A lysine in a loop of Campylobacter flavodoxin, the target, stands out at this site: the starting minibinder meets its charge, its side chain and its backbone. All structures and changes in binding described here come from computation, with nothing measured.

Target sequence: MKKIVIFSSLTGNTQKVANSIANALNCKSVNYTQISLDELRNYDFIAVGFYINKGDMDSEFKEFASKIRSKKLGIFITMGADANSQYAQKTIDDFRAKFISQNNEVLTTFCSQGAIDPKIIEKMREMAAIYPDDERYQITPDREARWLQASTHPDETDLKNAKNAFLALKI

Starting binder: STPEEEATDEFIELLKRFHRLLEERKRRGGGDEALNAEIRRVVRELFDYYGHLGAFDFTKEELLARLAREQ

This is the structural model for those sequences.
């Protein structure tokens, strides 16, 4: 089975996950801009990775991805939100359904927390100081730990989980 | 600026608007359906377009339900 990992990455977070998956599958990893749809026809399995901005793929990658049809896929996404959150789960489910609507077979999905913008963390701390009685801004020990870890995500655990999600396919 | 930096700035401004609307609801004593509808619209936008930023530990549905009980 000929395999490839393709990705769209802005800050390198999605590329890091893509490289880990490619290593696990013993195949190459390429930015989507470095491969044509014609070249993709030669692959039996495509791992497709992207980051989320404003609820969607970036617009150029979205156009490219809309033309991936009749393939066996694995999907991986990165975002600042917790990978186990309802937001992350709905997001990956929606994109899974979109790729299936293009006549693809989606064999696995994976979500990794990428880095949270330090500017967001700074603003949320500022809001906690302004609104100390507002539970939306309370900085609990769990939230503080997650924010510290977000600056280092994707971490070794994220990368291991990504590898395992794709190794489970036995392809 | 990058699309991610733009999303961050947009989120911060929308969050400020959300709190201005909550202060206005408090001033009016609740019961203003047009204001309540605008608050719900802003909550949906905060999560649908900016949920990927990871700022909140609760869901859109949890916040909407809480706001409905406070009306």

That lysine, target K54, forms a salt bridge with binder E10 and rests against binder Y50. Binder H52 hydrogen-bonds to its backbone and to target N53, G80 and A81. The binder's first helix runs along target I120, K123 and M127, and its loop around F56 meets target M124. Each design is made from and compared with the baseline, the best binder so far.

What do E10->A, H19->L, L22->F and F56->L do together?

Result: They are predicted to impair binding severely, and no reliable complex emerges. The substitutions remove the groups that bond to target K54 and Y137 and the ring against target M124, so no single one can be blamed.

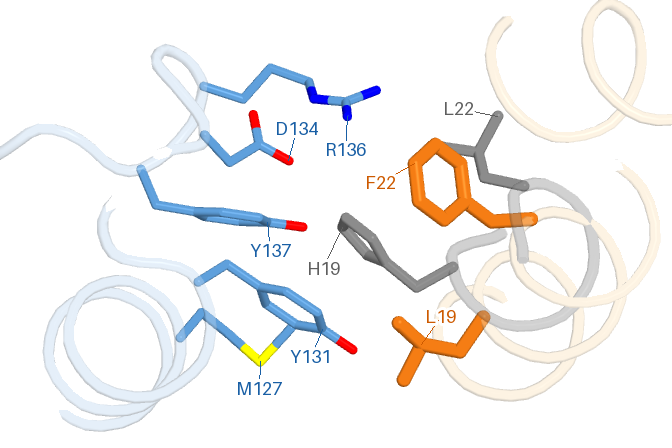
H19->L and L22->F are overlaid on the earlier pose near target M127, R136 and Y137, with old side chains gray, new ones orange and target residues blue. Here and below, any dashes link polar atoms that lie close in one sampled model; a bond that most other predictions lack is treated as absent in the text.

How does Y49->E, in the second helix, fare?

Result: It is predicted to be helpful and becomes the baseline. Both side chains only graze target K54 and G55, but binder E4 now meets target Y51 and N53, and binder A7 meets target K54. A negative charge may suit the lysine's surroundings.

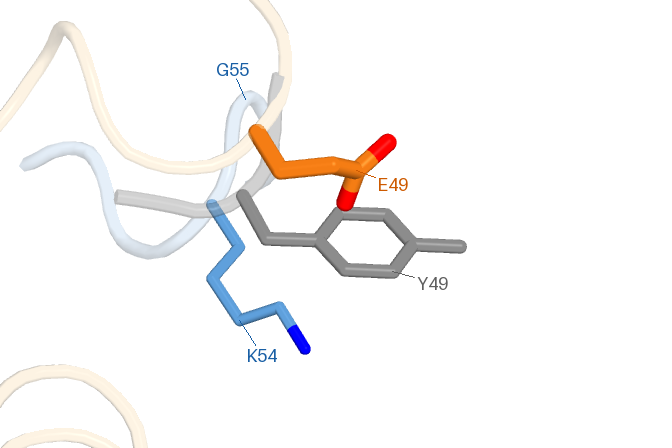
Y49->E is shown beside target K54 and G55.

What follows from R66->M, in the third helix?

Result: The substitution is predicted to be harmless but no help, and is not kept. Methionine rests against target R136, where arginine brings like charges together, and binder E70 gains a salt bridge to that residue. These contacts apparently count for little.

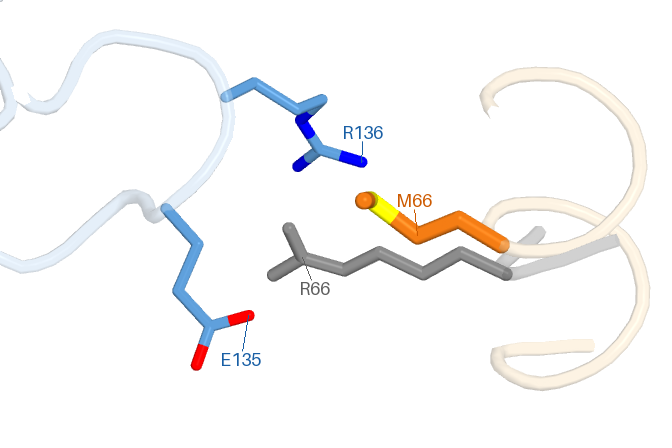
R66->M is shown with target E135 and R136.

What if the binder loop takes F56->Y?

Result: This is predicted to be very harmful. Phenylalanine lies against target M124, whereas the tyrosine design finds no dependable placement. The added hydroxyl may lack room or a polar partner.

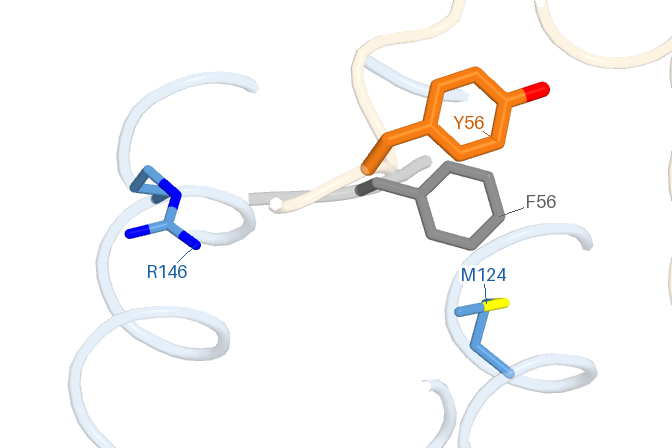
F56->Y appears near target M124 and R146.

How do A7->Y, H19->L, F47->I and F56->Q combine?

Result: A large loss of binding is predicted, with no trustworthy structure. Tyrosine could crowd target K54, where alanine fits, and the rings facing target M124 and Y137 are gone. These possible causes cannot be separated.

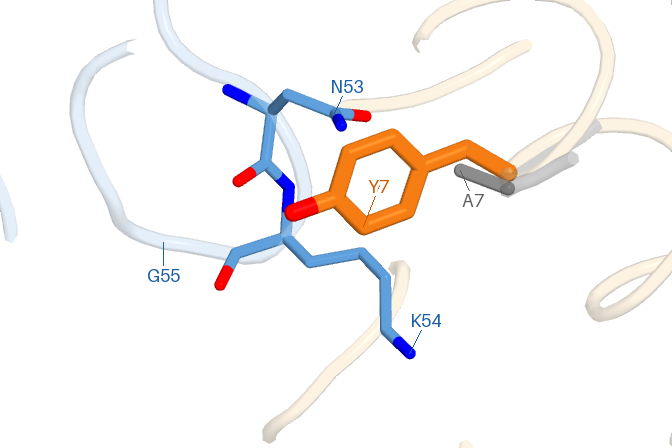
A7->Y is overlaid on the earlier pose by target N53, K54 and G55.

What does A55->P do in the binder loop?

Result: It is predicted to impair binding greatly. Alanine only skims target I120, M124 and W147, while proline presses on the first two and makes a backbone hydrogen bond to the third. Binder E4 loses target N53, but the contacts hardly explain so large a penalty. Proline may strain the loop.

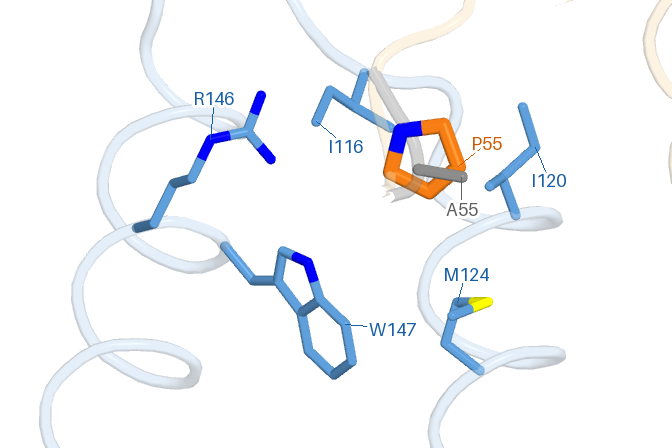
A55->P is shown among target I120, M124 and W147.

What comes of F11->E, E49->D, A55->L and F56->Q?

Result: The set is predicted to be very harmful, leaving the binder's placement uncertain. Polar side chains replace the rings on target I120 and M124, plausibly a poor match for that greasy surface, though neither change is isolated.

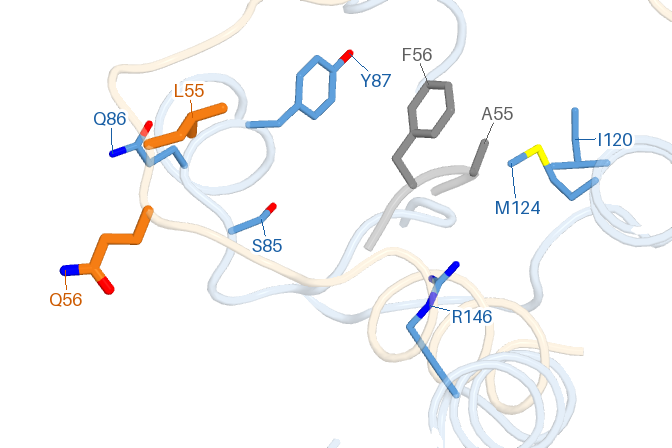
F56->Q and A55->L are overlaid on the earlier pose near target Y87, I120 and M124.

How does the first helix respond to E4->D?

Result: The change is predicted to impair binding. Glutamate hydrogen-bonds to target Y51 and touches target N53, while aspartate meets target L10 instead. The charge is unchanged, so reach probably matters.

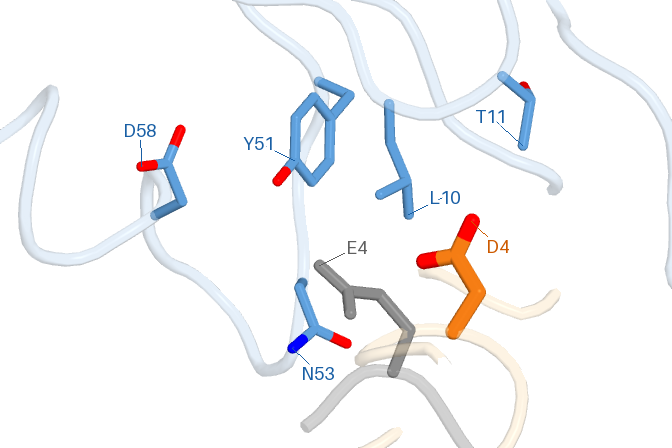
E4->D is shown with target L10, Y51 and N53.

What about E10->R, H19->R, F58->Y and E61->Q?

Result: Together they are predicted to impair binding severely, and no credible complex forms. Arginine at binder position 10 turns attraction to target K54 into likely repulsion. At 19 it may fit poorly among target M127, Y131 and Y137, where histidine nestles. Individual effects remain unknown.

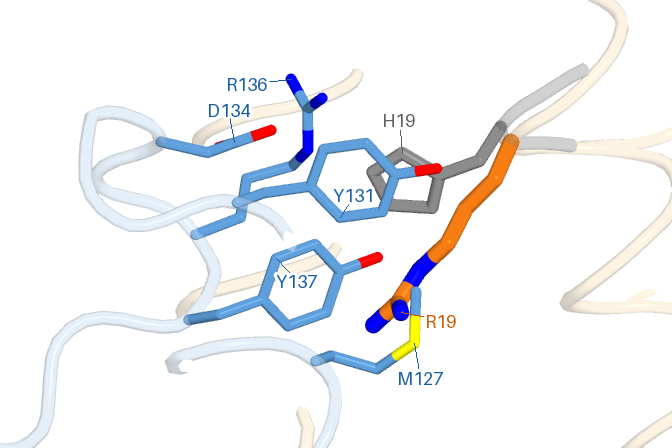
H19->R is overlaid on the earlier pose among target M127, Y131 and Y137.

What happens with P3->E, L15->F, E23->D and E49->D?

Result: This design is predicted to be harmful. Phenylalanine extends leucine's contact with target M127 to K123, M124 and Y137. However, position 3 loses its backbone hydrogen bond to target N53, and binder E4 and A7 lose their packing nearby, which may outweigh the gain.

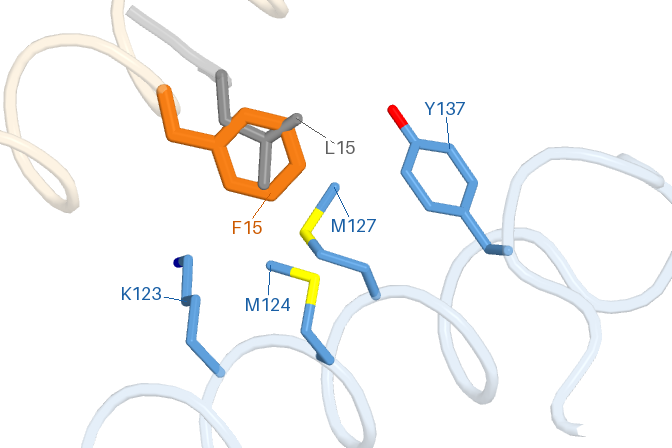
L15->F appears against target K123, M124, M127 and Y137.

What is the effect of F56->A?

Result: It is predicted to be very harmful, with no reliable bound structure. A methyl group probably cannot cover target M124 as the ring does. Taken with the tyrosine result, this suggests a closely fitted nonpolar site.

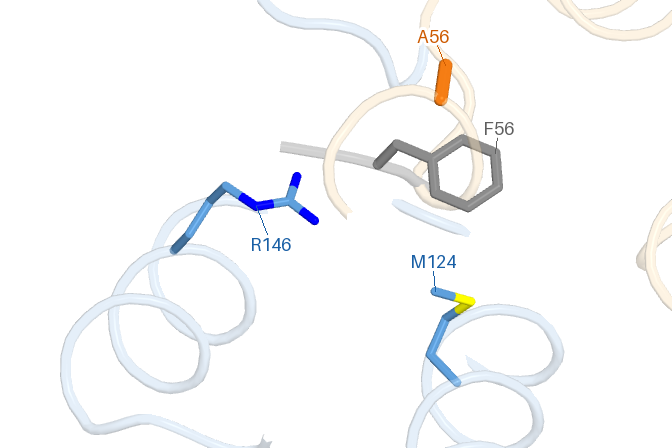
F56->A is overlaid on the earlier pose near target M124 and R146.

How does L53->D, in the second helix, turn out?

Result: Binding is predicted to be severely impaired. Leucine sits against target I120, and the aspartate design has no convincing placement. Burying a charge against that hydrocarbon is the likely cost.

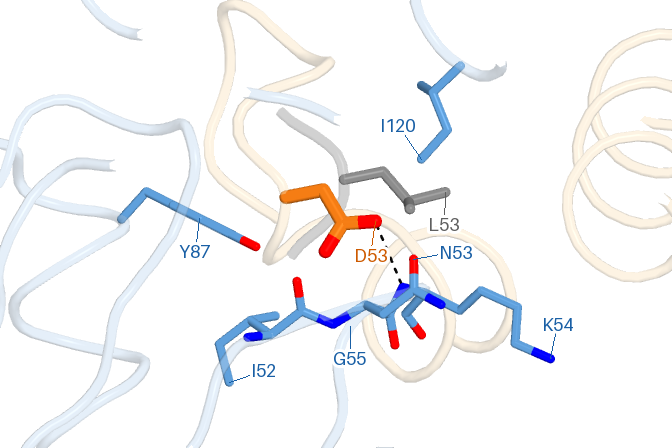
L53->D is shown with target I52, N53, Y87 and I120.

What does P3->D do near the binder's amino terminus?

Result: It is predicted to be harmful. The backbone hydrogen bond to target N53 disappears, and binder E4 no longer rests on target Y51 and N53. Proline may hold the start of the helix in position.

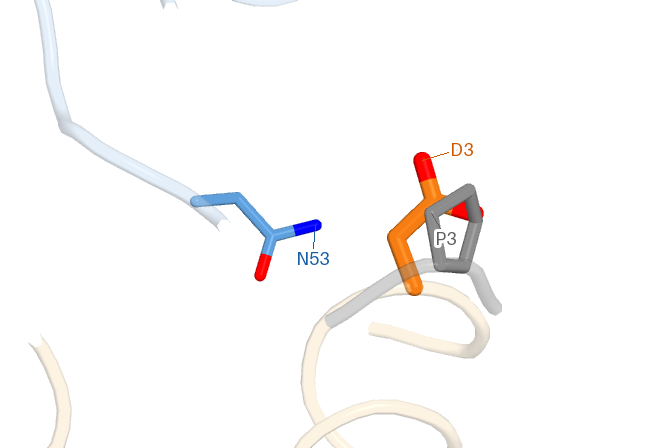
P3->D appears beside target N53.

What if the second helix carries D48->R?

Result: The charge reversal is predicted to impair binding greatly. Aspartate only brushes target Y87, and the new residue gains a backbone hydrogen bond to it. Yet the binder shifts, and its E4 and A7 lose target Y51, N53 and K54, which may explain the penalty.

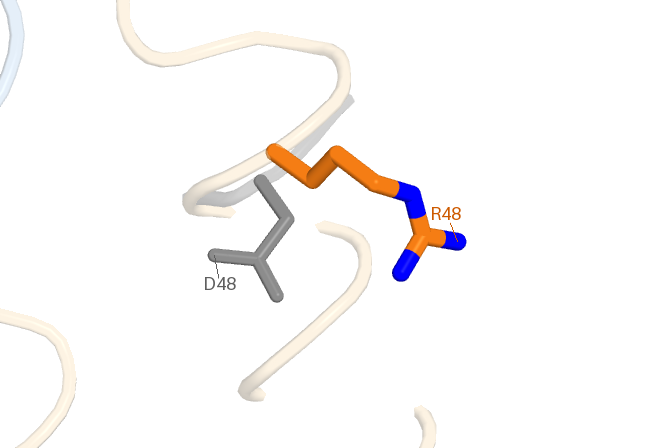
D48->R is shown with no target residue near enough to draw.

How do G30->P, Y50->F, K60->A and R66->E fare?

Result: They are predicted to be harmless overall, and the baseline stays. Binder positions 30 and 60 make no lasting target contact, and phenylalanine lies on target K54 as tyrosine does. Glutamate removes the like charge near target R136 but scarcely reaches it, while binder E4 loses its packing.

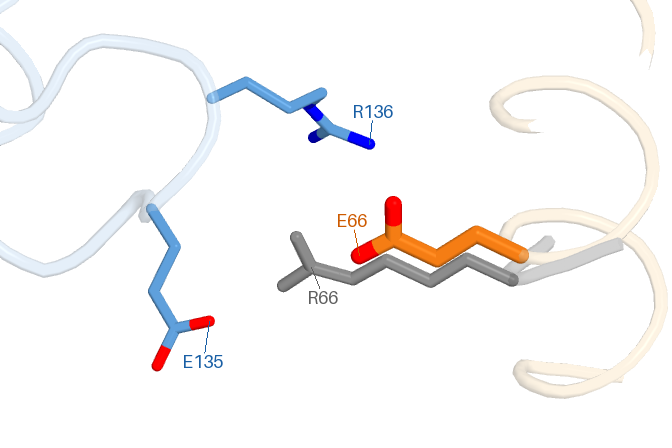
R66->E is shown with target E135 and R136.

What follows from A7->S, K16->E, D57->P and R66->F?

Result: The combination is predicted to improve binding and becomes the baseline. Serine trades alanine's contact with target K54 for a hydrogen bond to target N53. Glutamate turns repulsion from target K123 into a salt bridge. Proline gives up a salt bridge to target R143 and meets target Y137, while phenylalanine removes the like charge near target R136 without making steady contact. Binder F56 also moves from target M124 to Y87. The credit belongs to the set.

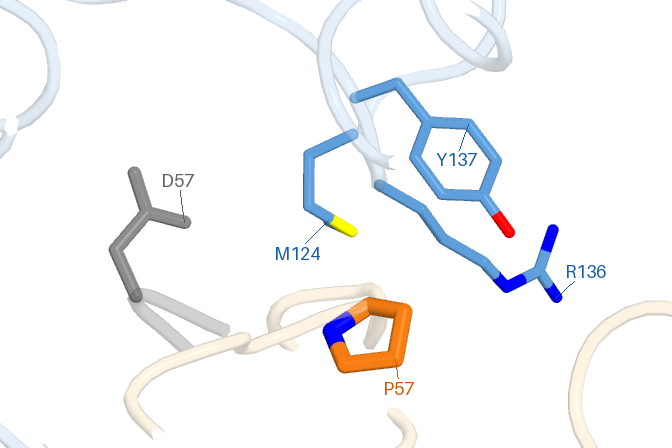
D57->P appears near target M124, R136 and Y137, with the old binder overlaid on the new pose.

What does L63->A do in the third helix?

Result: It is predicted to be helpful and is kept. Leucine grazes target Q86, and alanine has no lasting contact, so the benefit is probably indirect. Binder T2, F11 and A55 gain contacts with target L10, M124 and R143 respectively, although others are lost.

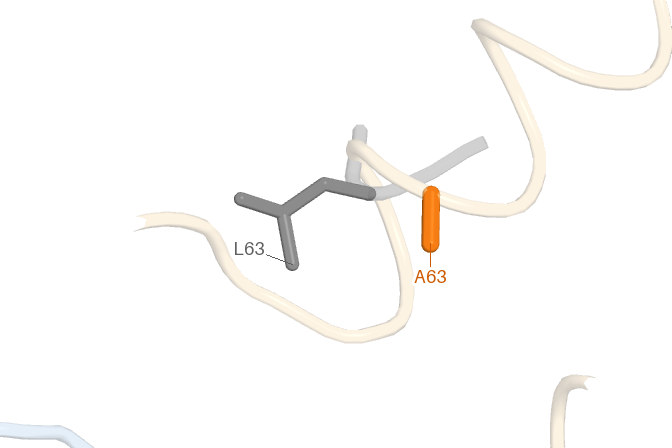
L63->A is shown with the old binder overlaid on the new pose and no target residue near enough to draw.

The best design carries A7->S, K16->E, Y49->E, D57->P, L63->A and R66->F, and is predicted to bind far better than the start.

Final binder: STPEEESTDEFIELLERFHRLLEERKRRGGGDEALNAEIRRVVRELFDEYGHLGAFPFTKEEALAFLAREQ

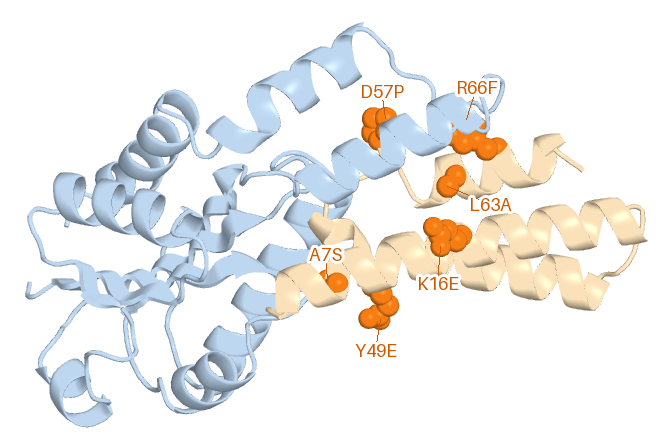
The final complex shows the target in pale blue and the binder in pale orange, with changed side chains as orange spheres.

The predictions favor nonpolar cover for target I120, M124 and M127, supplied by binder F11, L15, L53 and F56. The evidence is clearest at position 56, where neither tyrosine nor alanine replaces phenylalanine, and at 53, which does not accept aspartate. Binder H19 and H52 combine packing with hydrogen bonds, though neither is tested alone.

Around this core, the models favor acidic binder residues near target lysines: E10 and E49 by K54, D9 by K119, and E16 by K123. Of these, only E49 is isolated as a gain. They also prefer binder P3 and E4 to aspartate, and alanine to leucine at 63, while position 66 appears tolerant. Proline at 55 and arginine at 48 are best avoided: both make new contacts, yet both are predicted to weaken binding sharply.